The target was a response regulator from Caulobacteraceae.

Target sequence: MRIPSILVIEDEALVALDLEFTLEEMGWSVAGSLGGVGQALAWLDREPCPDAALLDVNLGGETVFPVAKALAARRIPFAFATGYADMVARSDFSAAPTLIKPVDRDLLKQVLDGLLGKPAGAA

Starting antibody Fv, numbered sequentially along each chain: VH: QVQLQQSGAELVKPGASVKLSCTPSGFPILFHDMQWVKQRPEQGLEWIGRINPLTGNTKYDPKFQGKATITADTSSNTAYLQLSSLTSEDTAVYYCASYSIFNFLEPAMDYWGQGTTVTVSS VL: DIEMTQSPSSLGVSVGEKVTMSCKSSQNLYNPALEENALAWYQQKPGQSPKLLIYWASNRYSGVPDRFTGTGSGTDFTLTISSVKAEDLAVYYCQQYKSSPQTFGAGTKLELK

Folding the sequences together gives this model.
């Protein structure tokens, strides 16, 4: 099985670094780690599609939903990891997996496996 | 084989409460958006509401606010619908239904329970 | 609330006929983020649970025969059965999932002439 790639959208640098370390320990390659909407959209236009994405909703005064739209248009599966779950619930992406911060490591692993299409019972 | 198994038929008196259960076999409810649908005899389908067990968020049709309470217990892998202050208008078949949150780009209800008949006798 | 109006309420058919039925919503069902119309069709045979046929207005669910076709956009949607079989005799419901509360049409009953 090849190493799955993931795009991380998180504007808090220390949170992003901790998340990158956690994802790599779980066997993911972090294809990009970006803190803003414009930066993420440009990245998606230039780079090969990742296998999945993990999105924080609040990116320093803007929301991630334009990035979520771009991912959906490319059929890239994603999950939210956020303290703003009510904001996701009111959005066009209310059906997406949403992890409430602080993110439990075992739950994160199960969600990531689910994004790759692994059976839920296998977790 | 994946199925949603619902609790058995209920015969109850007006003014009572009832709690219906829905237990999947083959997947954890933690990763399913669990929904409830009412069907009165010889009538169409009415959406009651939903719960996302991963976030705990619920939504209800306003006409079921105060009538219906949807909960989920991930440790028992079971979703519940509680109906309170029962009247003859609550006599119906109640279905649970779901979709996997990992198929959120296809969020229509593709898993359905067999239905639970609730009869409110006068 | 988004009101869903189905027509006709019932439809008599012979095996082999082409059948169309209508579903109209009081509001636009287009989801611009996904570029899809948030409309599903369900089939319910007597004594059975509903079964998903069509999602996003036009996508056949896995295992649904290709004689079932969903079309339409915005507020106007159609389910077509190209050549009816006896096993297709059921009530067909449309459902919007654009906004809460999600709502169903009243159904179209397909019955044998």
């Amino acid at each position: 099985m090849r190493i799955p790639s993931i795009l991380v959208i998180e504007d808090e640098a220390l949170v992003a670094l901790d998340l990158e370390f956690t994802l790599e320990e779980m066997g993911w390659s972090v294809a990009g780690s970006l803190g803003g909407v414009g930066q993420a959209l440009a990245w998606l236009d230039r780079e090969p599609c990742p296998d999945a994405a993990l999105l924080d909703v609040n990116l320093g005064g803007e929301t991630v939903f334009p990035v979520a739209k771009a991912l959906a248009a490319r059929r890239i599966p994603f999950a939210f990891a956020t303290g703003y779950a009510d904001m996701v619930a009111r959005s066009d992406f209310s059906a997406a997996p949403t992890l409430i911060k602080p993110v439990d490591r075992d739950l994160l692993k199960q969600v990531l496996d689910g994004l790759l299409g692994k059976p839920a019972g296998a977790a | 084989q994946v199925q949603l198994q619902q609790s058995g038929a209920e015969l109850v008196k007006p003014g009572a409460s009832v709690k219906l259960s829905c237990t999947p076999s083959g997947f954890p409810i933690l990763f399913h958006d669990m929904q409830w649908v009412k069907q009165r005899p010889e009538q169409g389908l009415e959406w009651i509401g939903r719960i996302n067990p991963l976030t705990g968020n619920t939504k209800y049709d306003p006409k079921f606010q105060g009538k219906a309470t949807i909960t989920a217990d991930t440790s028992s892998n079971t979703a519940y619908l509680q109906l309170s202050s029962l009247t003859s208008e609550d006599t119906a078949v109640y279905y649970c239904a779901s979709y996997s949150i990992f198929n959120f780009l296809e969020p229509a209800m593709d898993y359905w329970g067999q239905g639970t008949t609730v009869t409110v006798s006068s | 609330d988004i009101e869903m109006t189905q027509s006709p309420s019932s439809l008599g058919v012979s095996v082999g006929e082409k059948v169309t039925m209508s579903c109209k919503s009081s509001q636009n069902l287009y989801n611009p983020a996904l570029e899809e119309n948030a409309l599903a069709w369900y089939q319910q045979k007597p004594g059975q649970s509903p079964k998903l046929l069509i999602y996003w207005a036009s996508n056949r669910y896995s295992g649904v025969p290709d004689r079932f076709t969903g079309t339409g956009s915005g507020t106007d949607f159609t389910l077509t059965i190209s050549s009816v079989k006896a096993e297709d005799l059921a009530v067909y419901y449309c459902q919007q999932y654009k906004s809460s509360p999600q709502t169903f049409g009243a159904g179209t009953k397909l019955e044998l002439k």

All structures and binding effects described here came from prediction, not measurement.

## Mutant 1

The first edits were heavy-chain N57D and L105M. N57, in CDR-H2, grazed target A85, D86 and A89, while L105, in CDR-H3, packed against target A72 and R75. With both in place, the target was predicted to be engaged better than by the starting design. D57 grazed only A89, and flexible M105 additionally reached target F78, a plausible but unisolated benefit. This mutant became the template.

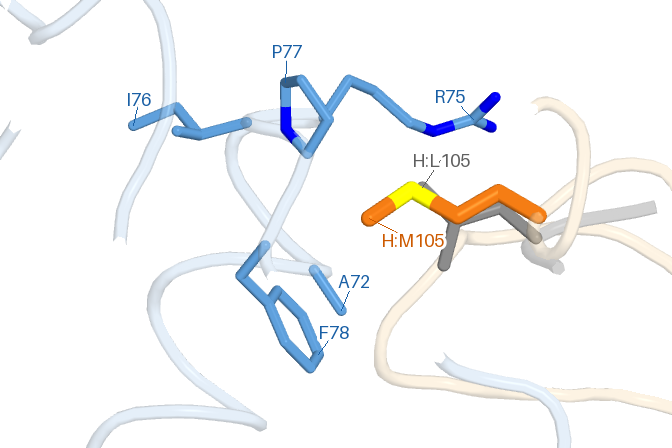
Heavy-chain L105M near target A72, R75 and F78, with the old side chain gray, the new one orange and target residues blue. Throughout, dashed lines are the polar contacts of just the one model drawn; the text follows the consensus of the predictions, so the two can differ.

## Mutant 2

Heavy-chain T55N accompanied light-chain L34F. T55 packed against target T98 and I100; L34, in CDR-L1, lay against target A72 and R75, with a backbone hydrogen bond to the latter. With these edits, the modelled grip held about steady, and the template stayed. F34 packed against A72 and target F93 but lost the hydrogen bond, while N55 only brushed T98. Gains and losses may have cancelled.

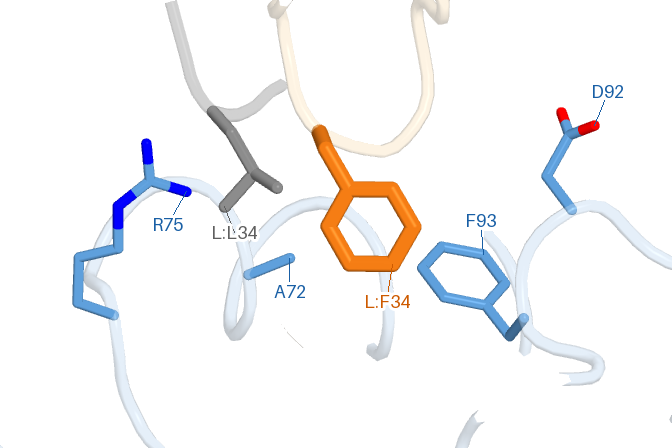
Light-chain L34F beside target A72, R75 and F93.

## Mutant 3

Heavy-chain F102W and light-chain L34S altered two hydrophobic contacts: F102 sat against target helix residues V111, G114 and L115, and L34 against A72 and R75. The mutant was predicted to be a far weaker binder and was discarded. It could not be placed reliably, so no contacts explained the result.

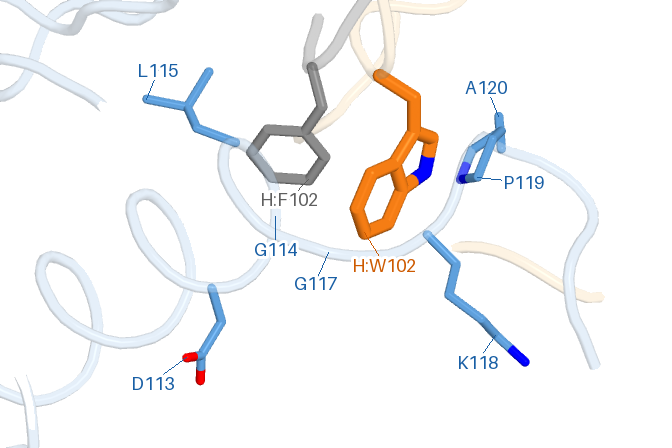
Heavy-chain F102W, laid onto the template's pose, near target G114 and L115.

## Mutant 4

Light-chain P32D and L34F changed a proline without lasting target contact and the leucine beside target A72 and R75. The resulting binder was computed to be tighter and became the template. F34 packed against A72 and F93, now retaining the backbone hydrogen bond. D32 approached target K69, and light-chain A33 gained target D92. Replacing the rigid proline may have helped the loop accommodate the ring.

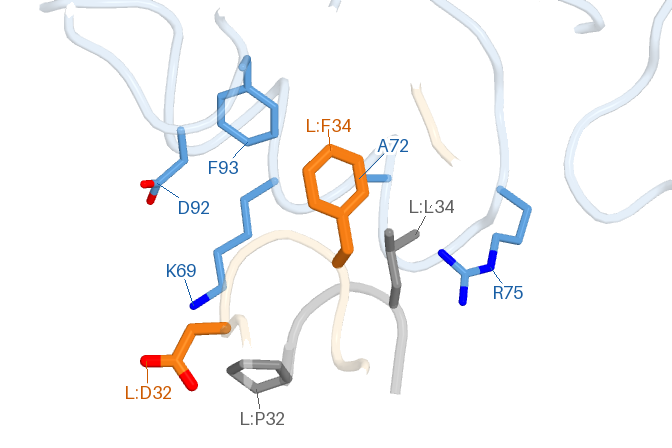
Light-chain L34F and P32D near target K69, A72, R75 and F93.

## Mutant 5

Heavy-chain Y99R and light-chain A33L replaced residues resting on a target loop, Y99 on A95 and A33 on D92 and F93. These edits worsened predicted binding and were dropped. R99 scarcely reached A95. L33 added target K69 and A72, but neighbouring F34 lost F93, suggesting that the extra bulk disturbed existing packing.

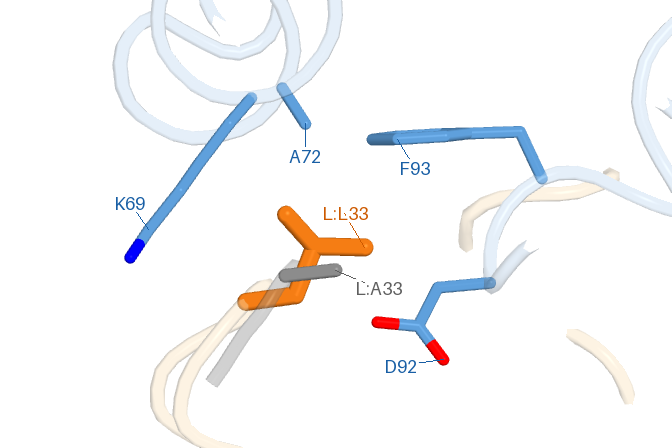
Light-chain A33L among target K69, A72, D92 and F93.

## Mutant 6

Heavy-chain I101L and F102D changed adjacent CDR-H3 residues, which touched target P97 and the V111, G114 and L115 patch, respectively. With both in place, modelled engagement was far worse, and neither was kept. L101 retained P97 and added G114, but D102 merely skimmed G114. A short, charged side chain probably could not cover this nonpolar surface.

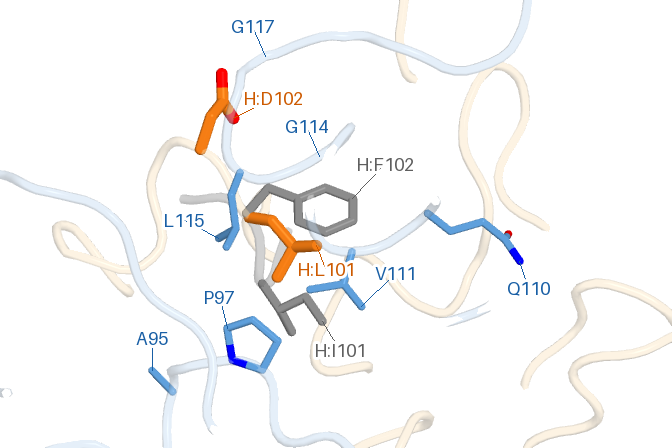
Heavy-chain F102D and I101L near target P97, V111, G114 and L115.

## Mutant 7

Heavy-chain N52I and T55N lay in CDR-H2, where N52 brushed target S94 and T55 packed against target T98. With the pair present, the predicted hold tightened, making this the template. I52 lightly touched S94 and A95, and N55 grazed T98 and I100. Heavy-chain F102 gained target P97, while heavy-chain F104 lost target L115. These small shifts did not clearly explain the improvement.

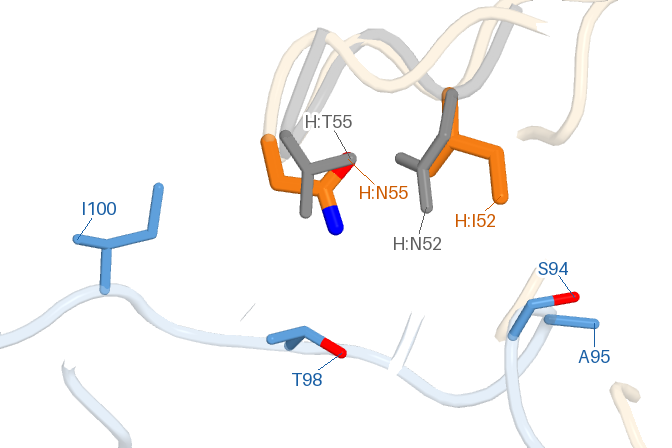
Heavy-chain T55N and N52I near target S94, A95, T98 and I100.

## Mutant 8

Heavy-chain R50L came with light-chain E36D. R50 skimmed target S94, and E36 formed a salt bridge with target R75. Modelled in complex, the mutant appeared a weaker binder and was set aside. Neither new residue kept a stable contact. Aspartate preserved the charge but, being one methylene shorter, apparently could not reach R75.

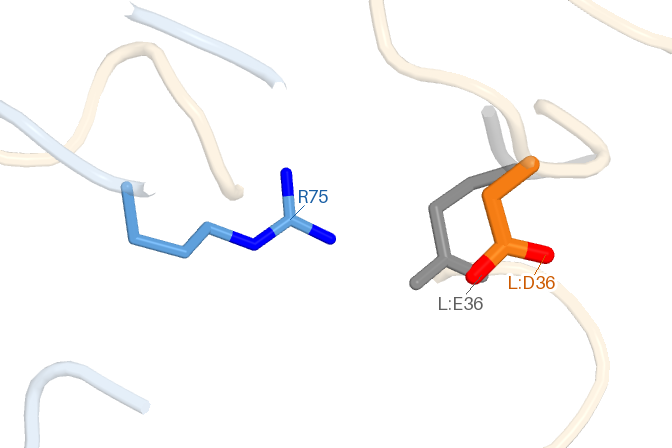
Light-chain E36D and target R75.

## Mutant 9

Next came heavy-chain F104M and light-chain N31Y. F104 spanned target F78, A95, A96 and P97, whereas N31 had no consistent partner. The resulting binder was predicted to be looser, so the template stood. M104 retained only F78 and A96. Y31 hydrogen-bonded to target D92 and light-chain D32 formed a salt bridge with target K69, but these gains seemingly could not replace the ring's broad coverage.

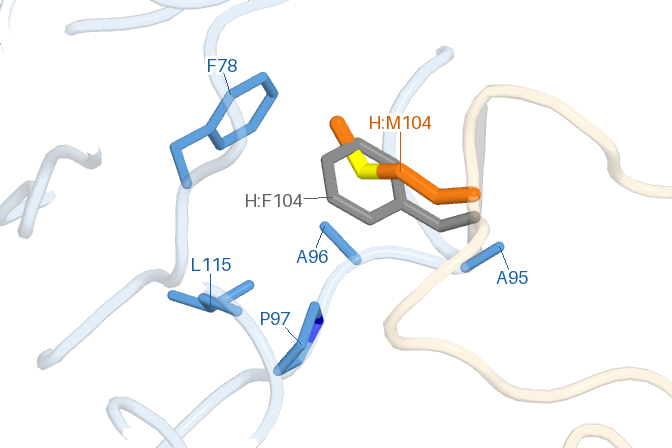
Heavy-chain F104M beside target F78, A95, A96 and P97.

## Mutant 10

Heavy-chain R50L and F102R altered the light contact with target S94 and the packing against target P97, V111, G114 and L115. They made computed binding far worse and were rejected. L50 lost contact, and R102 only grazed target G114, L115 and G117. Positive charge seemed as unsuited to this patch as negative charge.

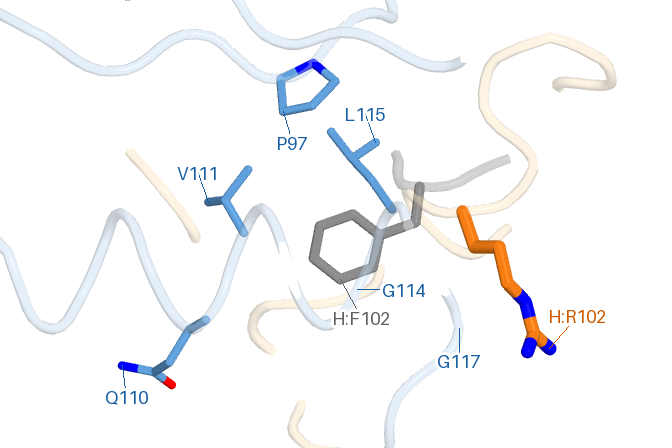
Heavy-chain F102R near target V111, G114, L115 and G117.

## Mutant 11

Heavy-chain L54Y was paired with heavy-chain F102L. L54 touched target P97 and L107, and F102 bridged P97 and the target helix. With these edits, the target was predicted to be engaged less well, and the template remained. Y54 traded its nonpolar partners for packing and a backbone hydrogen bond at target T98, while the smaller L102 lost target L115. Either loss could have mattered.

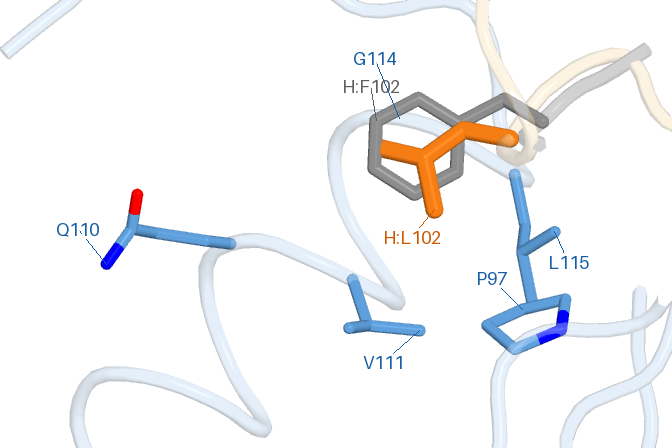
Heavy-chain F102L beside target P97, V111, G114 and L115.

## Mutant 12

Heavy-chain D57S and Y99W replaced residues that brushed target A89 and packed against target A95, respectively. With both present, the modelled hold loosened, and they were abandoned. Both contacts persisted, and heavy-chain N55 even gained a hydrogen bond to the target T98 backbone, leaving the decline unexplained.

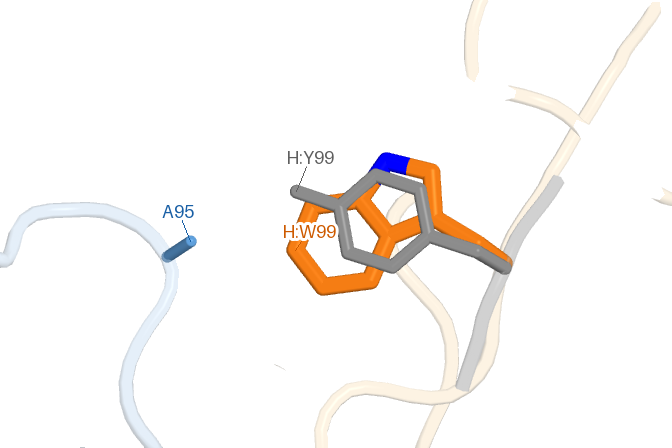
Heavy-chain Y99W beside target A95.

## Mutant 13

Heavy-chain M105L accompanied light-chain E35G. M105 touched target A72, R75 and F78, while E35 skimmed target A73. The mutant's predicted binding was about unchanged, as the template therefore was. L105 lost F78 and G35 made no lasting contact, suggesting that neither interaction was essential.

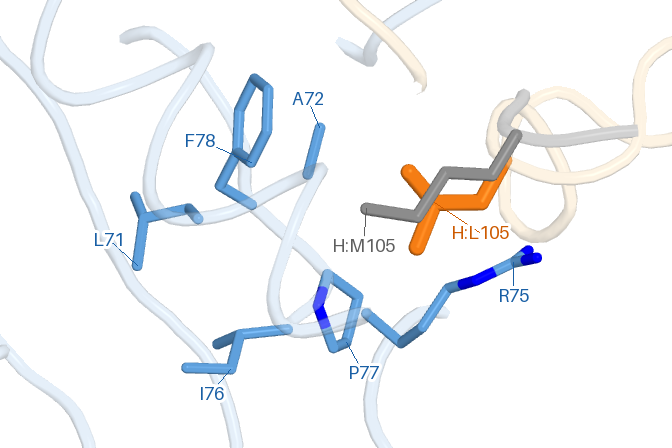
Heavy-chain M105L near target A72, R75 and F78.

## Mutant 14

Heavy-chain F102Y and light-chain E35Y put tyrosines at the contact with target P97, V111, G114 and L115 and the slight one with target A73. The resulting binder was computed to be looser and was not retained. Y102 hydrogen-bonded to the target Q110 backbone but lost P97, while Y35 packed against target K69 and A73. The added hydroxyl at 102 may have shifted the ring, although Y35 could also have been responsible.

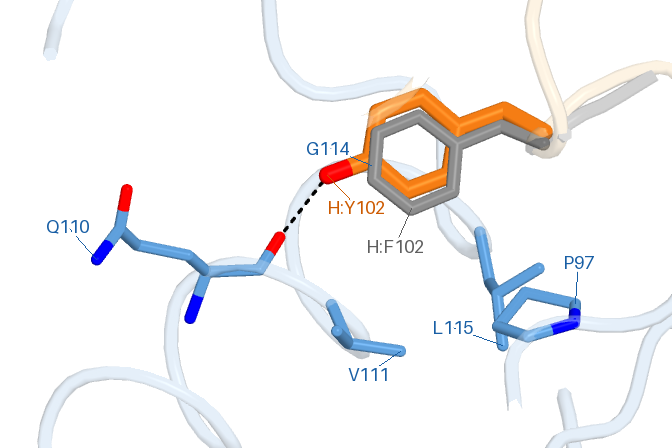
Heavy-chain F102Y near target P97, Q110, V111 and L115.

## Mutant 15

Heavy-chain N55K joined light-chain F34Q. N55 grazed target T98 and I100; F34 packed against target A72 and F93 and hydrogen-bonded to R75 through the backbone. The edits made predicted binding far worse and were discarded. K55 packed against T98 and bonded to the target S94 backbone, and Q34 bonded to R75. However, the packing at 34 vanished, as did heavy-chain K59's hydrogen bond to target A89. The new polar contacts were apparently poor compensation.

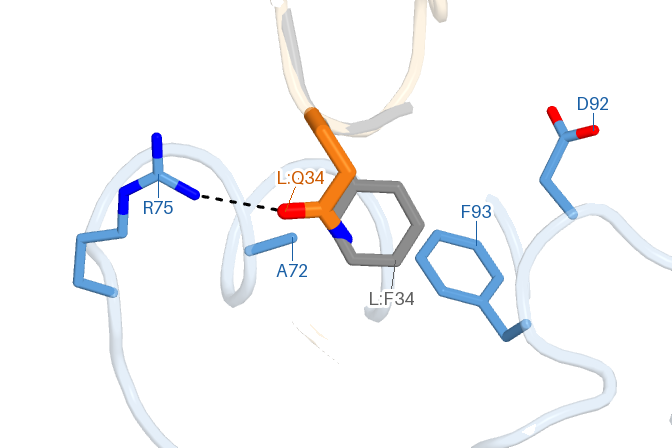
Light-chain F34Q near target A72, R75 and F93.

## Mutant 16

Heavy-chain I101F and light-chain E36M changed the packing against target P97 and the salt bridge with target R75. With both in place, modelled engagement was far worse, and neither was adopted. Neutral M36 scarcely touched R75. F101 added target A95, but heavy-chain F102, M105 and K59 lost P97, F78 and A89, respectively. Lost charge pairing and crowding may both have contributed.

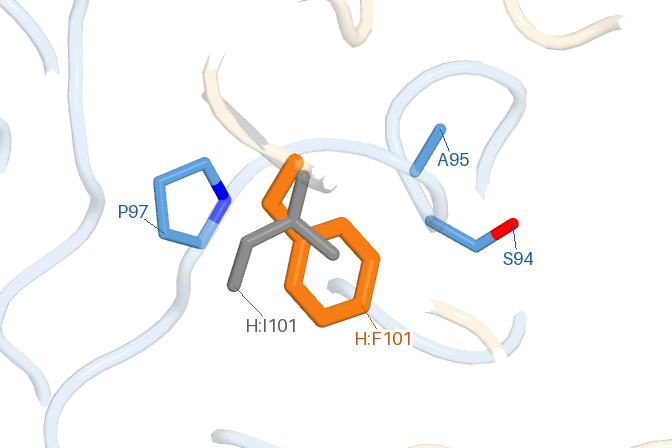
Heavy-chain I101F near target S94, A95 and P97.

## What the target wanted

Mutant 7 was the best design, carrying heavy-chain N52I, T55N, N57D and L105M with light-chain P32D and L34F. Its interface was modelled confidently, and it was predicted to bind far better than the start.

Final sequence: VH: QVQLQQSGAELVKPGASVKLSCTPSGFPILFHDMQWVKQRPEQGLEWIGRIIPLNGDTKYDPKFQGKATITADTSSNTAYLQLSSLTSEDTAVYYCASYSIFNFMEPAMDYWGQGTTVTVSS VL: DIEMTQSPSSLGVSVGEKVTMSCKSSQNLYNDAFEENALAWYQQKPGQSPKLLIYWASNRYSGVPDRFTGTGSGTDFTLTISSVKAEDLAVYYCQQYKSSPQTFGAGTKLELK

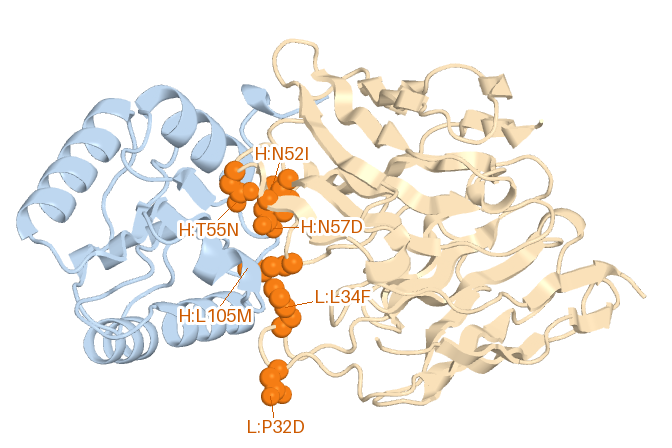
The final complex, with the target pale blue, the binder pale orange and side chains differing from the start as orange spheres.

The predictions favored a hydrophobic CDR-H3, with heavy-chain F102 covering target P97, V111, G114 and L115, and heavy-chain F104 spanning target F78 and A95 to P97. Heavy-chain L54, Y99 and I101 supported this core, and either methionine or leucine served at 105. On the light chain, they favored small A33, F34 alongside D32, and a glutamate at 36 long enough to reach target R75.

Because edits came in pairs, individual preferences remained inferences. The predictions argued against replacing heavy-chain F102, especially with a charged residue, making light-chain 34 polar, shortening or neutralizing light-chain E36, and trading nonpolar packing for extra hydrogen bonds.